Scientist: The target is a DUF3006 domain-containing protein from Eubacteriales: MDLLIVDRIEENTAVCEDEQGNMQSIPLSQLPAGVKEGDCLVRKEDGYLIDRQLTQRRRQEILDLQNSLWN

The starting nanobody, numbered sequentially, is: QVQLQESGGGLVQPGGSLTLSCAASGYTSRNRIVGWFRQAPGKENEGVAAIDSQLGTITYADSVKGRFTISRDNAKDTVYLRMNSLKPEDTAIYYCASIPLRLDLSNTKEYWGQGTQVTVSS

Folding the sequences together gives this model.
Amino acid sequence: MDLLIVDRIEENTAVCEDEQGNMQSIPLSQLPAGVKEGDCLVRKEDGYLIDRQLTQRRRQEILDLQNSLWN
Amino acid sequence: QVQLQESGGGLVQPGGSLTLSCAASGYTSRNRIVGWFRQAPGKENEGVAAIDSQLGTITYADSVKGRFTISRDNAKDTVYLRMNSLKPEDTAIYYCASIPLRLDLSNTKEYWGQGTQVTVSS
């Protein structure tokens, strides 16, 4: 399945990173209202949805990784 | 190619302040942690502060909490470390580093700057 991470929001597009590390620009008109940086997007027939459970899990994994870098 | 450049180091008296900058170029993705690390003579490298470049999550080493503040300016791809109430024990070479958040989505390498010297001495 096509997973995208929203990297940044430009004026009328979201620049997203795919599973291969490639950047894609998606018009905001094809995305749910309220999409923001760090959201995980999953593909649907006519657009994308925010996977809120995956987004929350990813946020926790980022925090865990940051805390693991300390000595 | 990604390059990190530290600046803002110098010599200050105890109790003084400095602000370090880490300017980045060549990034294609903000899906990284930017952190400050330091190494004093004869000691191991230690983490000081880190910020997630995408979400803004901040962590500090206990030894600097309340004295140091990390922040970012994504428009300039720059991360700052404001250091207040400096002590002789803070004397070190300070490095910034950019560390991948999710290797399976981004096959980018860990990058390090060349370091900037901070000396706290009366």

Colleague: All structures and binding changes here come from computational predictions for each variant, not from measurements.

Scientist: What does Ile99Pro + Leu105Val do in the binder's CDR3?

Colleague: It ranks lower than the starting design, which remains the incumbent. Originally, Ile99 rests against target Leu69, and Leu105 against target Ile5 and Glu19. The mutant cannot be placed reliably on the target, and neither replacement can be blamed alone.

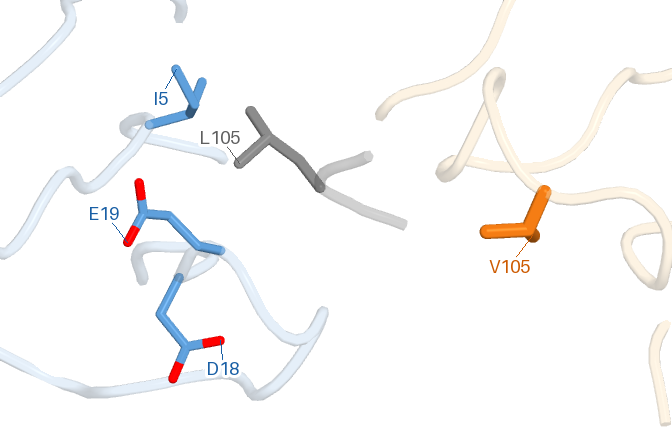
Leu105Val is overlaid on the earlier pose near target Ile5, Asp18 and Glu19, with the old side chain gray, the new one orange and target residues blue. In every panel, a dashed line is a polar contact in that particular model; the discussion ignores those that don't recur across predictions.

Scientist: And Ser29Asn, in CDR1?

Colleague: Predicted affinity falls. Ser29 hydrogen-bonds to target Glu17 and lies against Met23. The larger amide may fit poorly there, but the mutant's pose is too uncertain to tell.

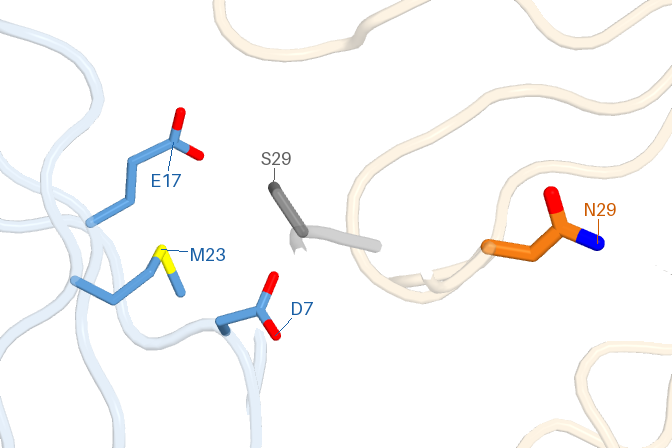
Ser29Asn is overlaid on the earlier pose beside target Asp7, Glu17 and Met23.

Scientist: What about Pro100Tyr, in CDR3?

Colleague: It is a far better predicted binder and becomes the incumbent. Proline only grazes target Leu65, whereas tyrosine lies against target Glu17 and hydrogen-bonds to it. Binder Ser29 loses its bond to that glutamate, while binder Gln54 gains one to the target's Asp7 backbone. The new contacts may help, as may freeing the loop from proline's constraint.

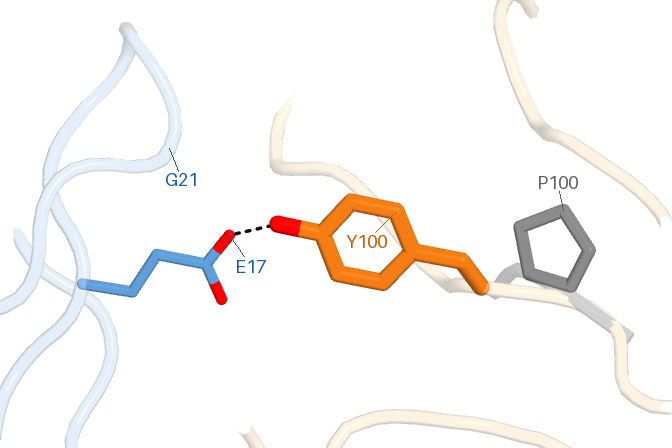
Pro100Tyr is shown with target Glu17 and Gly21.

Scientist: How does Gln54Leu fare in CDR2?

Colleague: Predicted affinity is about unchanged, so glutamine stays. It hydrogen-bonds to the target backbone at Val6 and Asp7 and touches Glu37. Leucine instead settles against target Ile5, Asp7 and Gly38, suggesting that packing can make up for those bonds.

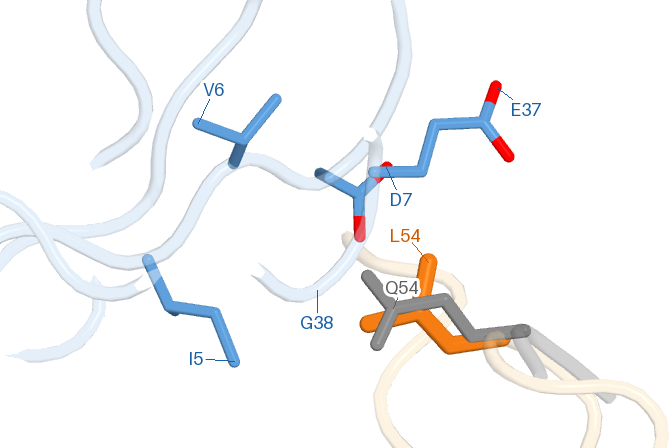
Gln54Leu is shown with target Ile5, Val6, Asp7, Glu37 and Gly38.

Scientist: And Asp52Ser, in the same loop?

Colleague: The calculation disfavors it. Both residues only skim Ile62 and Gln66 on the target's helix, so the contacts don't explain the drop.

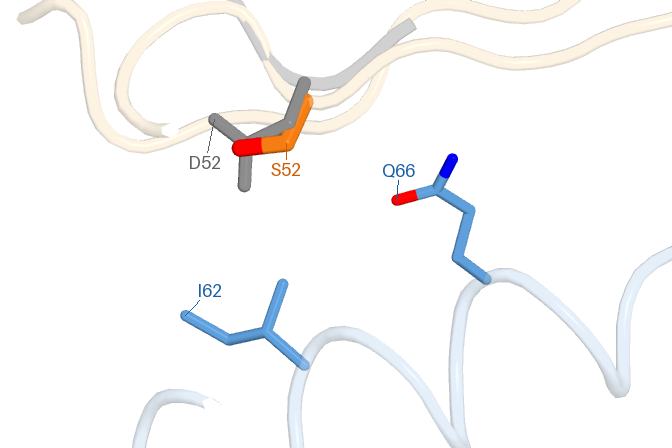
Asp52Ser is shown beside target Ile62 and Gln66.

Scientist: What happens with Gln54Asn?

Colleague: It is expected to reduce affinity. One methylene shorter, asparagine seems unable to reach the target backbone as glutamine does, and it offers little packing in return, merely brushing target Glu37, Gly38 and Arg59. Binder Arg30 also loses its salt bridge to target Glu37.

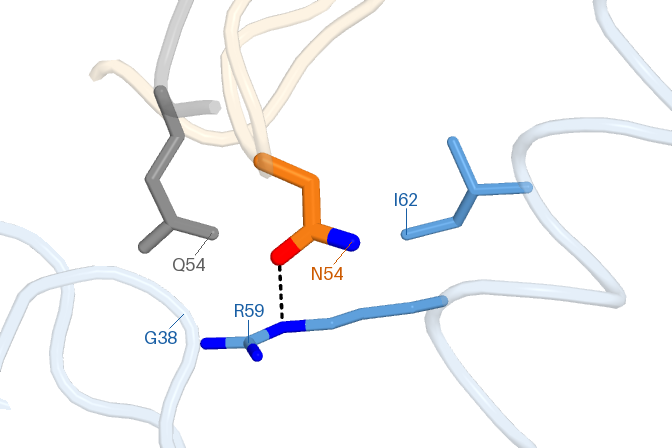
Gln54Asn is shown near target Gly38, Arg59 and Ile62, with the old binder overlaid on the new pose.

Scientist: What about Leu103Phe, in CDR3?

Colleague: It ranks about level, and leucine stays. Both residues contact target Leu3, Ile5 and Glu19 and bond through their backbone to target Arg58. The ring also reaches target Leu4, Glu17 and Asp18, but contacts shift elsewhere, with binder Ile33 leaving target Leu65, for example. The gains and losses may cancel.

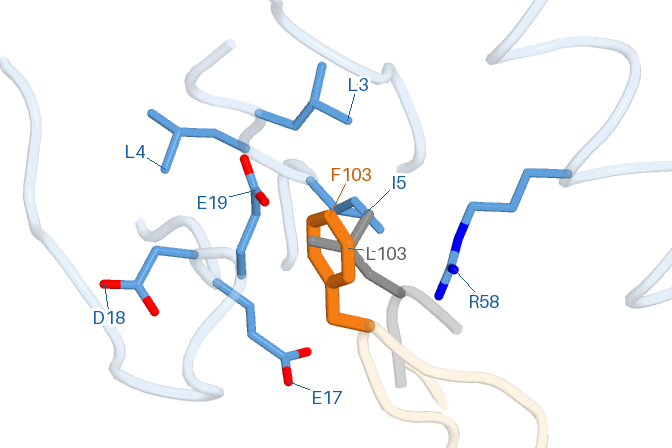
Leu103Phe is shown with target Leu3, Leu4, Ile5, Glu17, Asp18, Glu19 and Arg58.

Scientist: And Leu101Met?

Colleague: Predicted affinity holds about steady, so the incumbent stands. Methionine keeps leucine's contact with target Ile62 and adds Leu65, while binder Leu103 loses touch with target Glu19. This nonpolar face of the helix seems to accept either side chain.

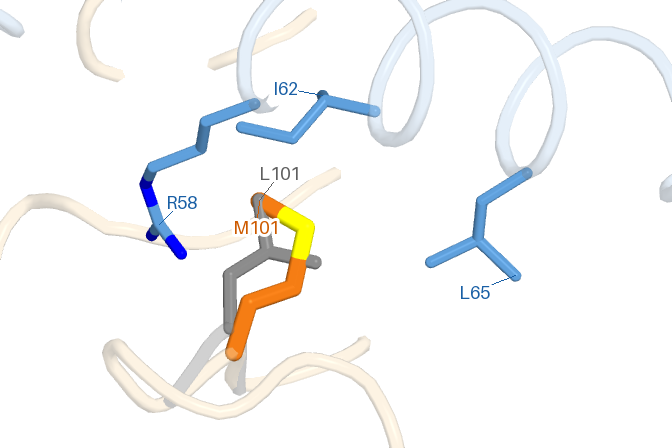
Leu101Met is shown with target Arg58, Ile62 and Leu65.

Scientist: What does Gln54Tyr do?

Colleague: It gives a poorer predicted binder. Tyrosine lies against target Ile5, Gly38 and Ile62, and bonds to the Gly38 backbone in place of Val6 and Asp7. Binder Arg30 loses its bridge to target Glu37 and sits near target Arg8, another positive charge. The ring may be too bulky to fit without disturbing its neighbors.

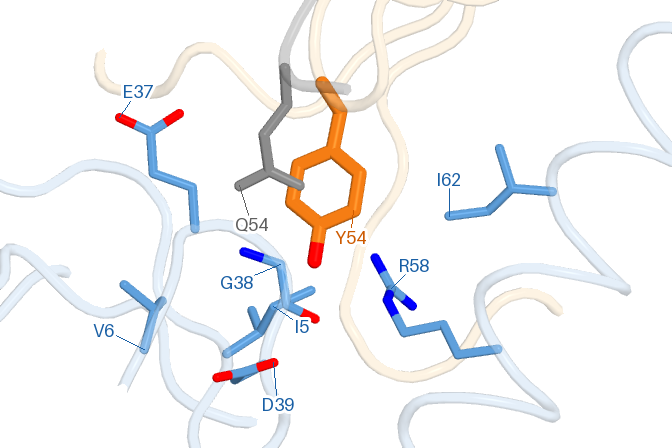
Gln54Tyr is shown with target residues including Ile5, Glu37, Gly38 and Ile62.

Scientist: How about Asp52Tyr + Tyr100Gln?

Colleague: Predicted affinity rises, and this mutant becomes the incumbent. Tyr52 rests on target Ile62, which aspartate hardly reaches, and an aromatic ring plausibly suits that hydrophobic side chain better than a charge. Gln100 gives up target Glu17 and finds no lasting partner. Binder Gln54 switches from the target backbone to the Asp7 side chain. This comparison cannot divide the credit between the replacements.

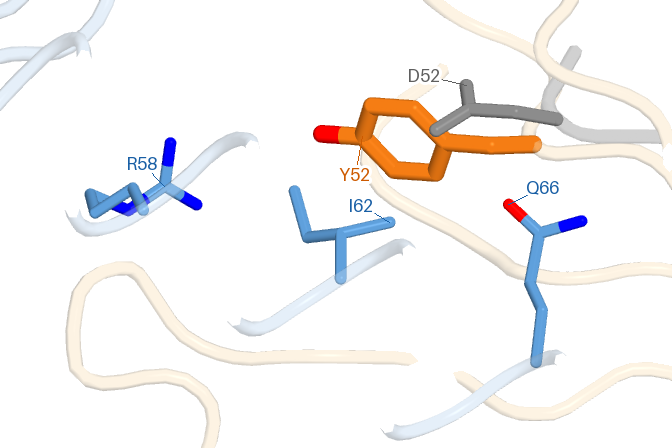
Asp52Tyr is shown with target Arg58, Ile62 and Gln66.

Scientist: What about Ser29Val?

Colleague: It ranks far lower. Serine sits against target Met23, while valine makes only glancing contact with Met23 and Asp7. Binder Asn31 loses its hydrogen bond to target Glu17, although binder Arg102 gains a salt bridge there. A branched, nonpolar residue may unsettle CDR1 against the target's strands.

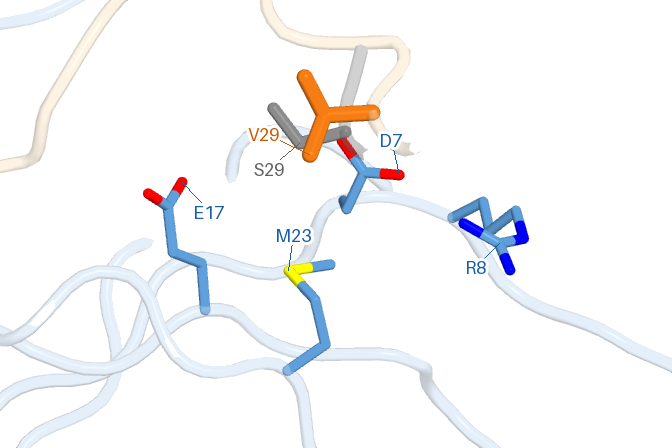
Ser29Val is shown with target Asp7, Arg8, Glu17 and Met23.

Scientist: And Tyr52Ser?

Colleague: Predicted affinity falls sharply. Serine gives up the packing against target Ile62 and scarcely reaches Gln66. The bonds from binder Asn31 to target Glu17 and from binder Gln54 to target Asp7 also go. Binder Leu55 picks up target Ile62 and Leu63, but that apparently cannot substitute for the ring.

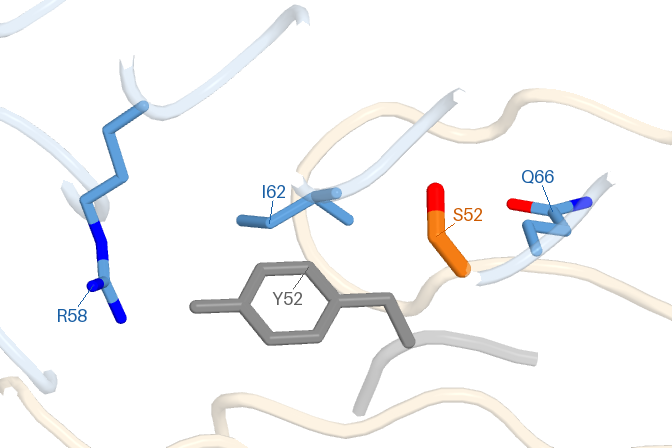
Tyr52Ser is shown with target Arg58, Ile62 and Gln66.

Scientist: How does Leu105Met do?

Colleague: The calculation has no clear preference, so leucine stays. In the incumbent, Leu105 lies along the target helix at Arg58, Glu61 and Ile62. Methionine, similarly hydrophobic, keeps Glu61 and Ile62, which seems sufficient.

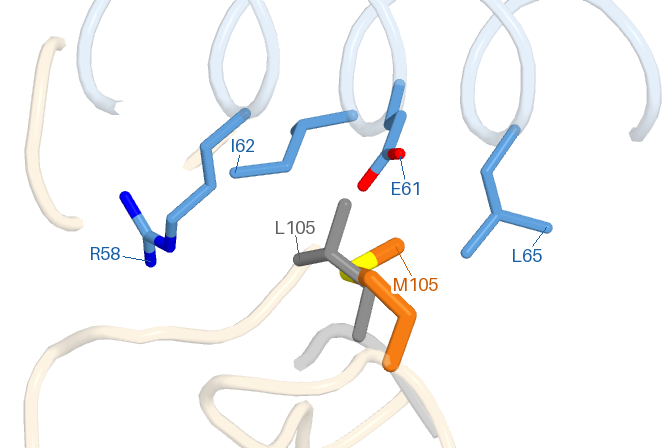
Leu105Met is shown with target Arg58, Glu61, Ile62 and Leu65.

Scientist: What about Ile51Gln, in CDR2?

Colleague: It is strongly disfavored by the calculation. Either residue only brushes target Gln66, so direct contact doesn't explain it. However, binder Ser29 loses target Met23, and binder Asn31 loses its bond to target Glu17. Isoleucine may support the loops from within the nanobody.

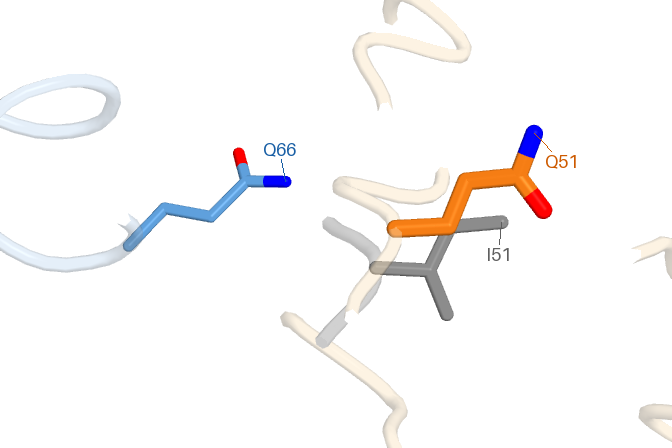
Ile51Gln is shown beside target Gln66.

Scientist: And Gln54Ile?

Colleague: It is expected to enhance affinity and becomes the incumbent. Glutamine's bond and packing with target Asp7 give way to packing against target Glu37. A compact, branched side chain may fit well along that glutamate's methylenes. The leucine mutant has different residues at binder positions 52 and 100, so the isomers aren't directly comparable.

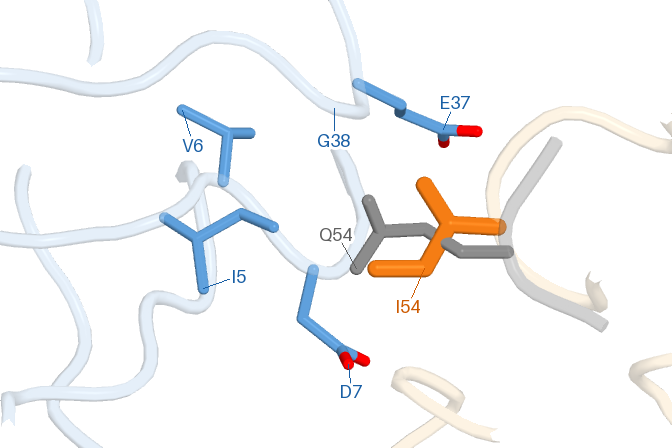
Gln54Ile is shown with target Ile5, Val6, Asp7, Glu37 and Gly38.

Scientist: What does Tyr52Asp do?

Colleague: It makes a much poorer predicted binder. Tyrosine's packing against target Ile62 dwindles to marginal contact with Ile62 and Gln66, though binder Ala50 gains contact with the latter. This reversion isolates position 52 and suggests that the ring matters greatly in this background.

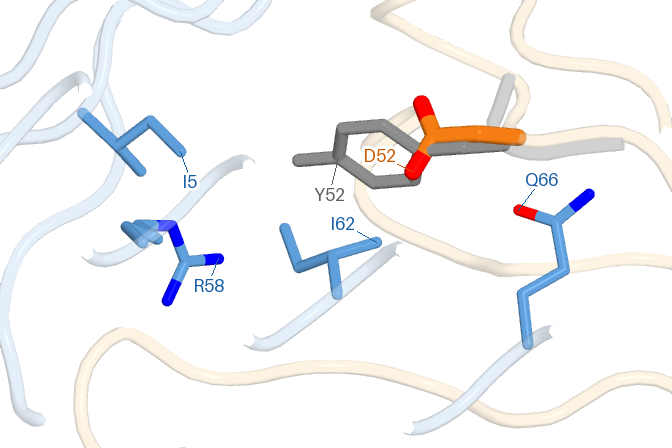
Tyr52Asp is shown with target Ile5, Arg58, Ile62 and Gln66.

Scientist: Which design comes out best overall?

Colleague: The one carrying Asp52Tyr + Gln54Ile + Pro100Gln, which ranks far higher than the start and has a confidently predicted interface: QVQLQESGGGLVQPGGSLTLSCAASGYTSRNRIVGWFRQAPGKENEGVAAIYSILGTITYADSVKGRFTISRDNAKDTVYLRMNSLKPEDTAIYYCASIQLRLDLSNTKEYWGQGTQVTVSS

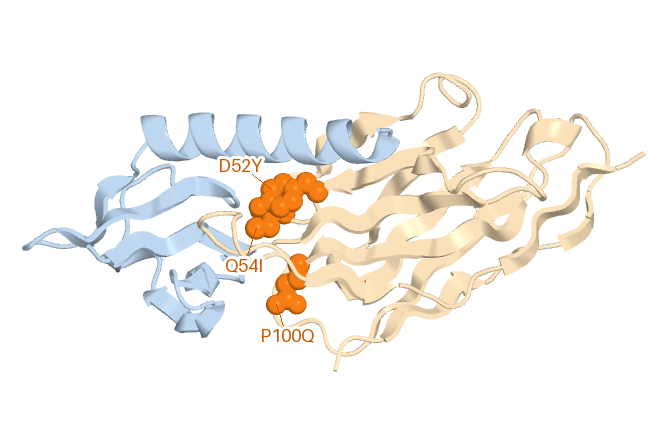
The final complex is shown with the target pale blue, the binder pale orange and the side chains that differ from the start as orange spheres.

Scientist: So what does this target want from a binder?

Colleague: The predictions favor hydrophobic cover for its helix. Binder Tyr52, Ile33, Leu101 and Leu105 gather around target Ile62, binder Phe37 and Ile99 meet target Leu69, and binder Thr59 adds a hydrogen bond to target Gln66. On the target's strands, Leu3 and Ile5 take binder Leu103, while Glu17 takes a hydrogen bond from binder Asn31 and a salt bridge from binder Arg102. The CDR1 backbone bonds to target Asp7.

Within the binder, they favor tyrosine at 52, a small serine at 29, and isoleucine at 51 and 54. Tyrosine beats proline at 100, though the best design carries glutamine, whose own effect is not isolated. They disfavor serine or aspartate at 52, asparagine or valine at 29, glutamine at 51, asparagine or tyrosine at 54, and Ile99Pro + Leu105Val together. Methionine at 101 or 105 and phenylalanine at 103 bring no clear predicted gain, even where they touch more of the target.